Designing a nanobody against a Chroococcales DUF5678 protein

The target was a DUF5678 domain-containing protein from the cyanobacterial order Chroococcales, or possibly one domain of it, with this sequence: MESIEAQWNEEDPKIIQAAQRMLRVNKLTAEEEEKMKKIDLQRGKEEEYNFVTKQEYLFYKNLPELIKHYSGLYVWFEDEKVKDFDEDEVLLCGRVIRSDEVRARKVNAIYVNQVPTFN

The binder began as this 123-residue nanobody: QVKLEESGGGSVQAGGSLRLSCAASGHISSNNIMGWFRQVPGKEREGVARIFTLSGSTWYADSVRDRFTISQDNAKNTVYLQMNSLKLEDTAIYYCTLLQLPEDGGLYPKEVWGQGTQVTVSS

The target site spanned helices, strands and loops. It mixed aromatic and aliphatic side chains, such as Tyr70, Leu73 and Phe85, with charged ones, such as Glu65, Asp84, Asp86 and Arg95. Every structure and every gain or loss described here was a computational estimate, not a measurement. All substitutions were in the binder, in or at the edges of its binding loops, CDR1, CDR2 and CDR3.

1. Ile33Phe/Leu101Tyr replaced aliphatic side chains with aromatic ones in CDR1 and CDR3. The starting nanobody could not be placed reliably on the target, so its contacts were unknown. Adding the pair was expected to make binding weaker. The new design's placement was also uncertain, leaving no structural explanation, and the starting sequence was retained.

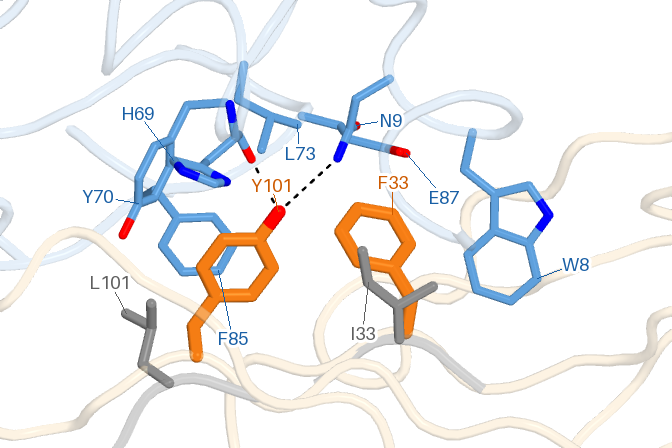
Ile33Phe/Leu101Tyr, with the old binder laid onto the new pose, showing old side chains in gray, new ones in orange and target residues, including Tyr70, Leu73 and Phe85, in blue. Only one of the repeated predictions is pictured each time, with dashes for its possible hydrogen bonds; some don't hold up in repeat predictions, and the text doesn't count them.

2. Gly106Asp/Tyr108Asn added a negative charge to CDR3 and removed an aromatic ring, again at positions with unknown partners. The bottom line was poorer predicted binding. No trustworthy binding geometry emerged to show which substitution mattered, and both were dropped.

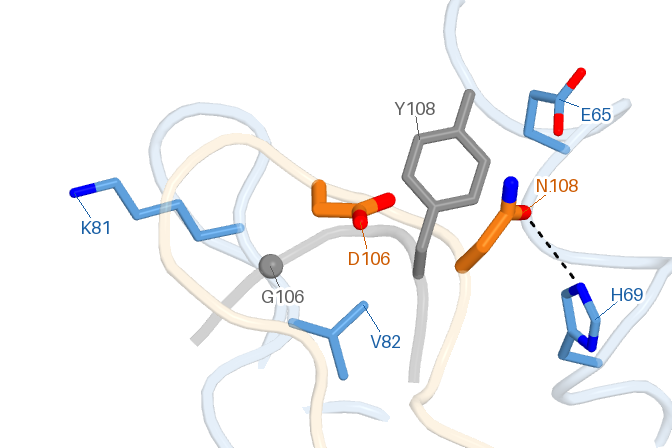
Gly106Asp/Tyr108Asn with target Glu65, His69, Lys81 and Val82.

3. Ile33Leu/Leu99Met reshaped two hydrophobic side chains, in CDR1 and CDR3, neither with established contacts. Against the starting sequence, the pair was predicted to make a better binder, and this became the best design so far. The complex now had a credible geometry, with binder Leu33 resting on target Phe85 and binder Met99 on target Tyr70 and Phe85. Leucine's shifted branch and methionine's flexibility may have fitted these rings better, although neither substitution was tested alone.

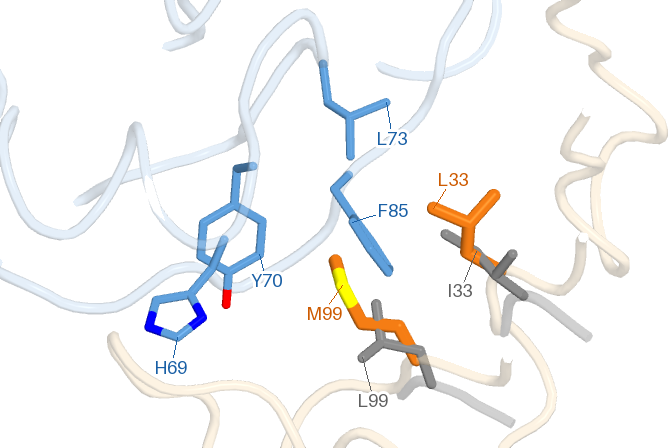
Ile33Leu/Leu99Met with target His69, Tyr70, Leu73 and Phe85.

4. Asn31Lys/Tyr108Trp altered two contacting residues. In CDR1, Asn31 had hydrogen-bonded to target Asp84 and touched target Phe85, while in CDR3, Tyr108 had lain against target Glu65 and His69. Upon this change, the complex was predicted to form far less readily, and the pair was discarded. The binder's position became uncertain. Lysine might seem a natural partner for aspartate, but its length could have spoiled a short hydrogen bond; tryptophan's bulk was another possible cause.

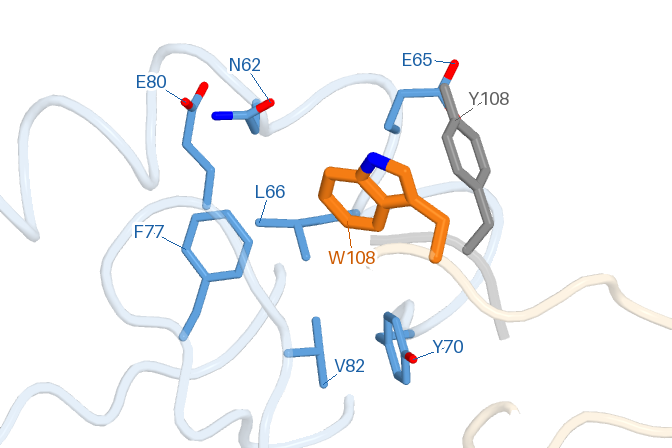
Tyr108Trp with target residues including Glu65, Leu66 and Tyr70.

5. Pro109His replaced a CDR3 proline that had nestled against target His69 and Tyr70. After the substitution, the computed affinity was far lower, so proline stayed. No dependable arrangement of the complex remained. Proline both restricts the backbone and offers a compact nonpolar surface, and the larger, polar histidine probably did neither job.

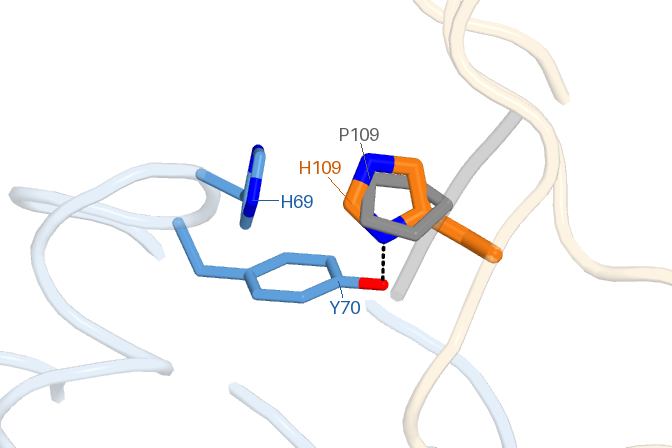
Pro109His with target His69 and Tyr70.

6. Ser55Tyr enlarged a CDR2 residue that had hydrogen-bonded to target Asp86 and touched target Leu91. Adding it was expected to weaken binding, and it was not kept. The new contacts could not be assigned reliably. Both side chains carry a hydroxyl, but tyrosine holds it much farther from the backbone, plausibly too far to keep the same bond.

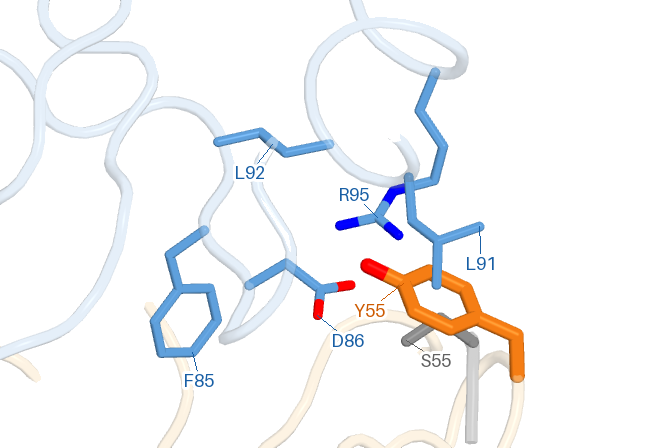
Ser55Tyr, laid onto the earlier design's pose, with target residues including Asp86, Leu91 and Arg95.

7. Asn31Ile changed only the CDR1 asparagine that had bonded to target Asp84 and leaned on target Phe85. The bottom line was much poorer predicted binding, and asparagine was retained. The binder no longer had a well-defined placement. Isoleucine is similar in size but its side chain cannot form hydrogen bonds, which suggested that the amide mattered more here than extra hydrophobic surface.

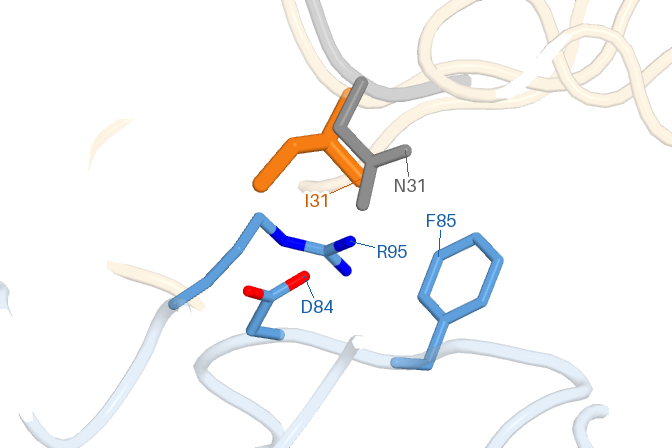
Asn31Ile with target Asp84, Phe85 and Arg95.

8. Asp104Gln neutralized and lengthened a CDR3 residue that had only grazed target Lys81. The computed verdict was sharply reduced binding, so aspartate stayed. The resulting geometry was unreliable, and so faint an original contact did not explain the loss. A role in loop shape or longer-range charge attraction was possible.

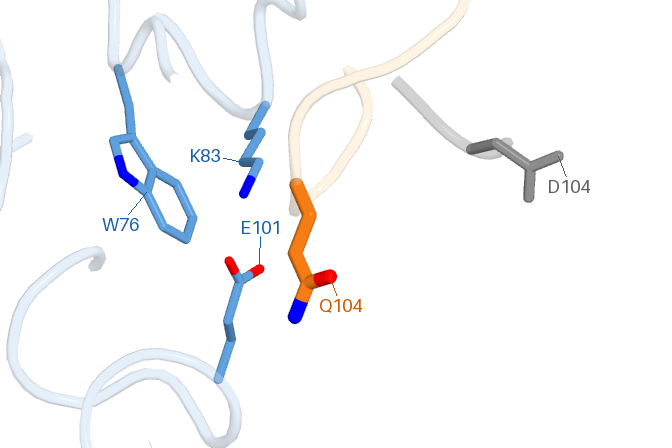
Asp104Gln, laid onto the earlier design's pose, with target Trp76, Lys83 and Glu101.

9. Arg50Lys kept the positive charge of a CDR2 residue that had formed a salt bridge with target Glu87. Against the best design so far, it was predicted to give a better binder, and it was carried forward. Binder Lys50 lay against target Trp8 and did not make the salt bridge. Its slimmer chain may have suited the indole ring, a reminder that a modelled ion pair need not be the best use of a position.

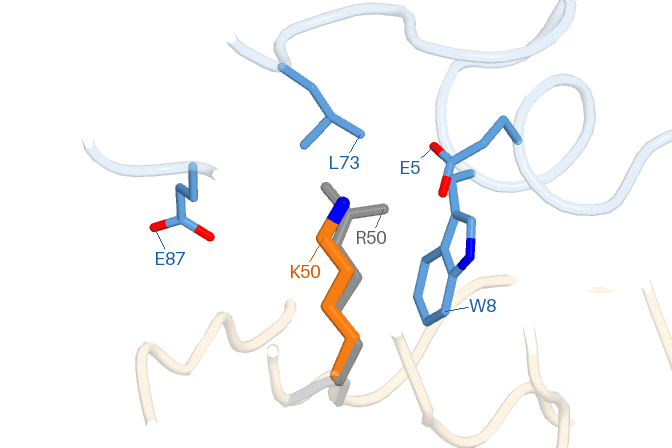
Arg50Lys, with the old binder laid onto the new pose, and target Glu5, Trp8, Leu73 and Glu87.

10. Thr58Ala trimmed a CDR2 residue in marginal contact with target Glu87. Upon this substitution, the modelled complex formed less readily, and threonine was kept. Alanine had no persistent partner on the target. The contacts explained little, though threonine's preference for extended backbone may have helped support the loop.

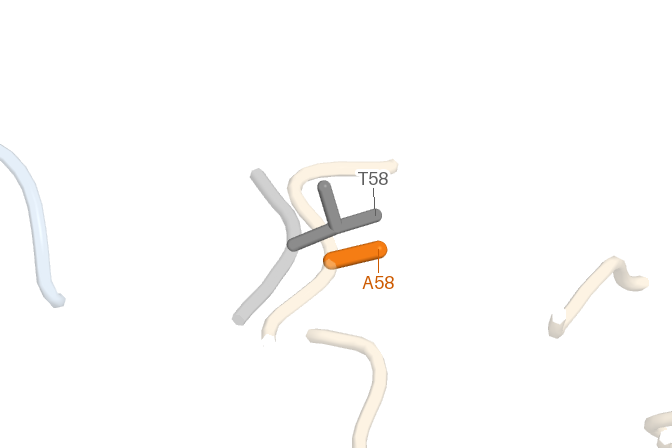
Thr58Ala, with no target residue close enough to be drawn.

11. Ser57Thr/Gly106Phe added bulk to two loops. In CDR2, Ser57 had lacked a regular partner, whereas in CDR3, Gly106 had made a backbone-to-backbone hydrogen bond with target Val82. After the change, predicted affinity was far lower, and both substitutions were dropped. The binder could not be positioned with confidence. Together with design 2, this suggested that a close backbone approach favored glycine, although both designs carried a second substitution.

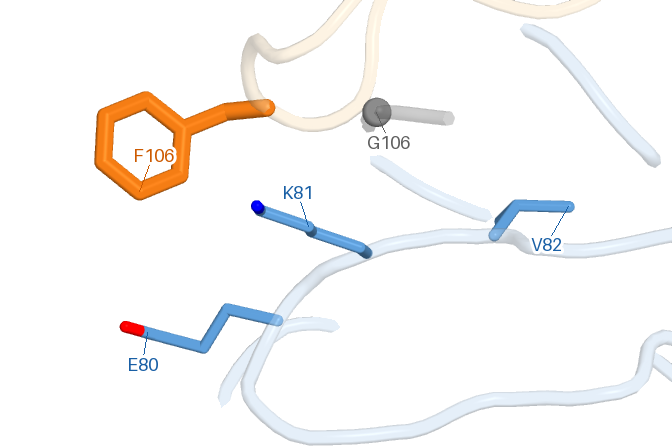
Gly106Phe with target Glu80, Lys81 and Val82.

12. Asn31Phe/Leu107Lys changed CDR1 and CDR3. Binder Asn31 had hydrogen-bonded to target Asp84 and the backbone of target Phe85. Binder Leu107 had rested on target Glu65 and Leu66, its backbone bonding to target Tyr70. Adding the pair was expected to make binding much weaker, and it was rejected. No convincing placement remained. Losing the amide could have sufficed, as in design 7, but a charge at leucine's packing position may also have been costly.

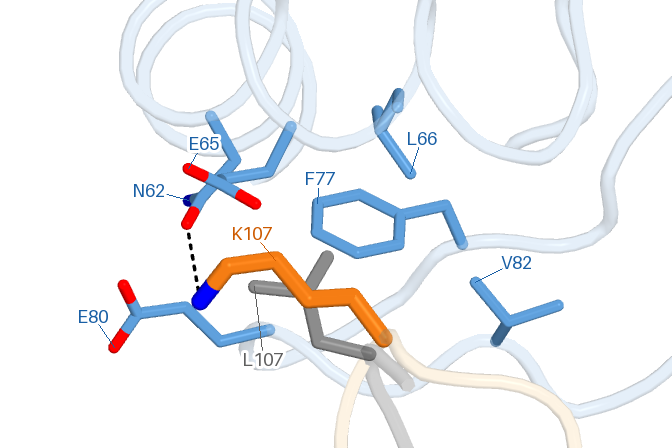
Leu107Lys with target residues including Asn62, Glu65 and Leu66.

13. Glu111Tyr replaced a CDR3 glutamate that had touched target Ser3 and Ile4 and hydrogen-bonded to the latter's backbone. The bottom line was poorer computed binding, so glutamate stayed. Tyrosine instead lay against target His69 and hydrogen-bonded to it. That gain apparently did not repay the loss of the charge or of the contacts near the target's N-terminus.

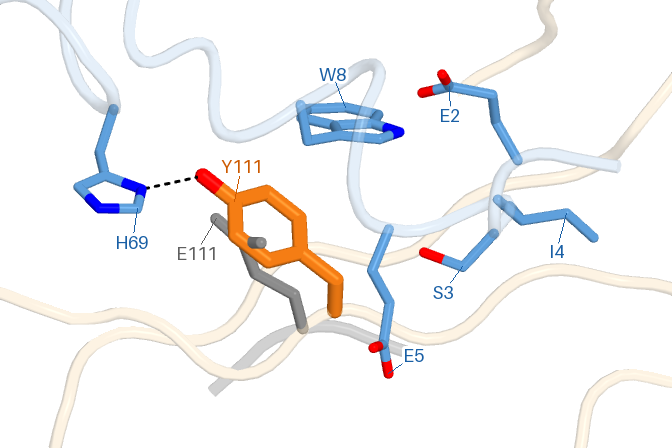
Glu111Tyr with target residues including Ser3, Ile4 and His69.

14. Thr97Gly/Tyr108Arg altered two CDR3 residues: the threonine had touched target Ile4, and the tyrosine target Glu65 and His69. The predicted verdict was reduced binding, and neither was kept. Binder Gly97 only brushed target Trp8, while binder Arg108 retained target His69 without pairing with target Glu65. Binder Leu33 and Met99 gained contact with target Trp8, and binder Ser57 with target Glu87. A looser loop base or the missing ring may have outweighed these additions.

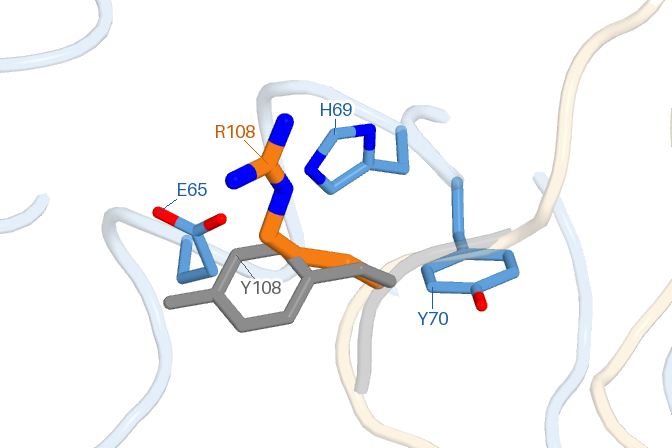
Tyr108Arg with target Glu65, His69 and Tyr70.

15. Gly105Tyr put a large ring on a CDR3 residue that had lightly touched target Lys81 and Val82. Against the best design so far, it was predicted to leave a poorer binder, and glycine stayed. The tyrosine lay along target Lys81 and Lys83, and binder Ser57 gained contact with target Glu87. The added packing did not explain the decline; perhaps the loop depended on backbone angles that glycine adopts more easily.

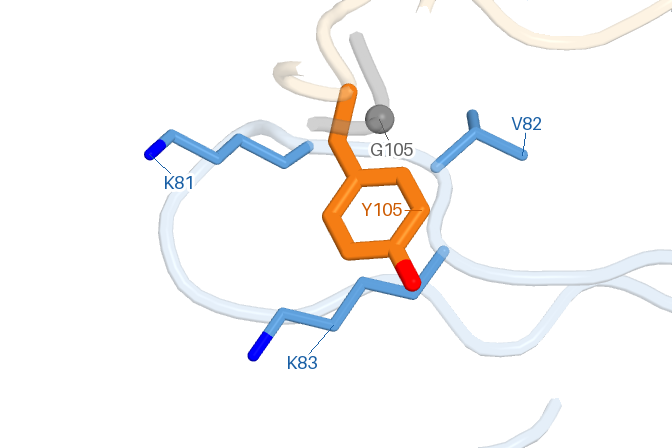
Gly105Tyr with target Lys81, Val82 and Lys83.

16. Leu54Ile/Tyr108Phe made two conservative changes. In CDR2, Leu54 had leaned on target Arg95, and in CDR3, Tyr108 on target Glu65 and His69. Upon these substitutions, the complex was predicted to form less readily, and both were set aside. Binder Ile54 still reached target Arg95, but binder Phe108 touched only target Glu65. Losing the hydroxyl and the histidine contact may have mattered, though an effect of isoleucine's branching could not be excluded.

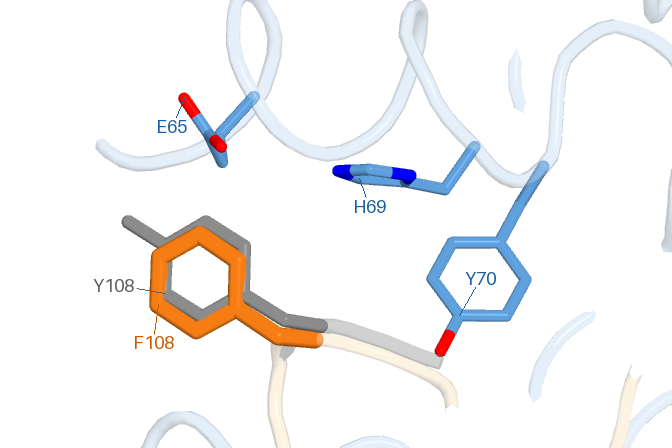
Tyr108Phe with target Glu65, His69 and Tyr70.

17. Phe52Asn exchanged a CDR2 ring, which had contacted target Leu73, Phe85 and Glu87, for a small amide. After the substitution, predicted affinity was higher, and it was kept. Binder Asn52 hydrogen-bonded to the backbone of target Phe85. New hydrogen bonds also joined binder Ser57 to target Asp86 and the backbone of binder Gly106 to target Tyr70, while binder Leu101 lost contact with target Asp84. The smaller residue probably let the loops settle into better polar pairing.

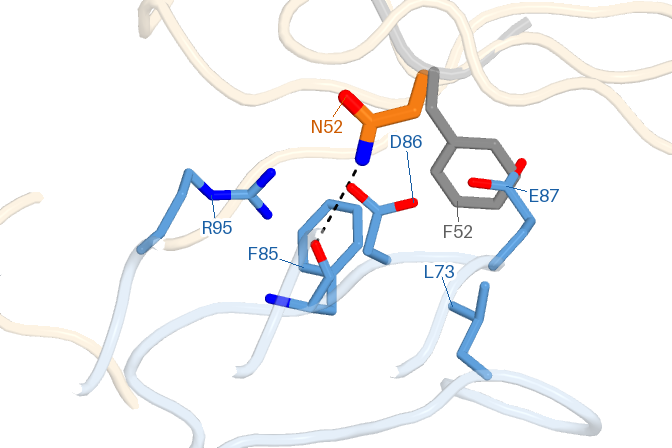
Phe52Asn with target residues including Leu73, Phe85, Asp86 and Glu87.

The best design overall carried Ile33Leu/Arg50Lys/Phe52Asn/Leu99Met. It was predicted to bind far better than the starting nanobody, with moderate confidence in the modelled interface. Its sequence was: QVKLEESGGGSVQAGGSLRLSCAASGHISSNNLMGWFRQVPGKEREGVAKINTLSGSTWYADSVRDRFTISQDNAKNTVYLQMNSLKLEDTAIYYCTLMQLPEDGGLYPKEVWGQGTQVTVSS

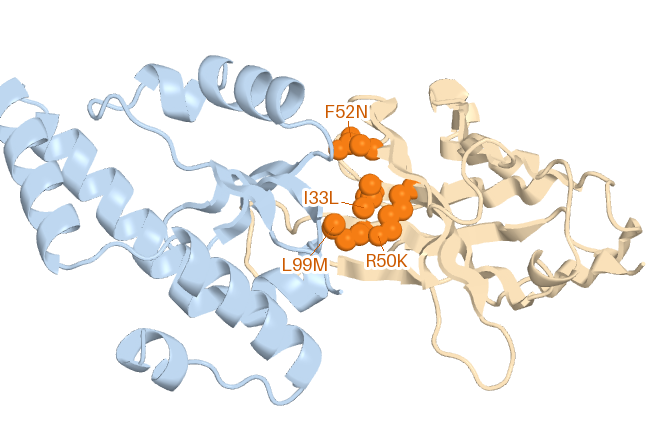
The whole final complex, with the target in pale blue, the binder in pale orange and side chains that differ from the start as orange spheres.

For this target, the predictions favored an aliphatic center bordered by short polar side chains. Binder Leu33, Met99 and Leu101 gathered around target Phe85 and between them also covered target Tyr70 and Leu73. Beside them, the amides of binder Asn31 and Asn52 bonded to target Asp84 and the target Phe85 backbone, respectively. The hydroxyls of binder Ser55 and Ser57 met target Asp86, and binder Leu54 rested on target Arg95. Lysine was preferred to arginine at binder position 50, although it was not among the final contacts.

In CDR3, the predictions favored glycine at 105 and 106, leucine at 107, tyrosine at 108 and proline at 109. This stretch made backbone hydrogen bonds to target Tyr70 and Val82 and lay along the target's helical surface around Glu65 and His69. The preferences at binder positions 106 to 108 were less certain, because those residues were changed only alongside others. The changes to avoid in the binder were replacing the Asn31 amide or the Pro109 ring, putting bulky rings at 52, 55 or the CDR3 glycines, and treating peripheral residues such as Thr58, Asp104 and Glu111 as free to vary.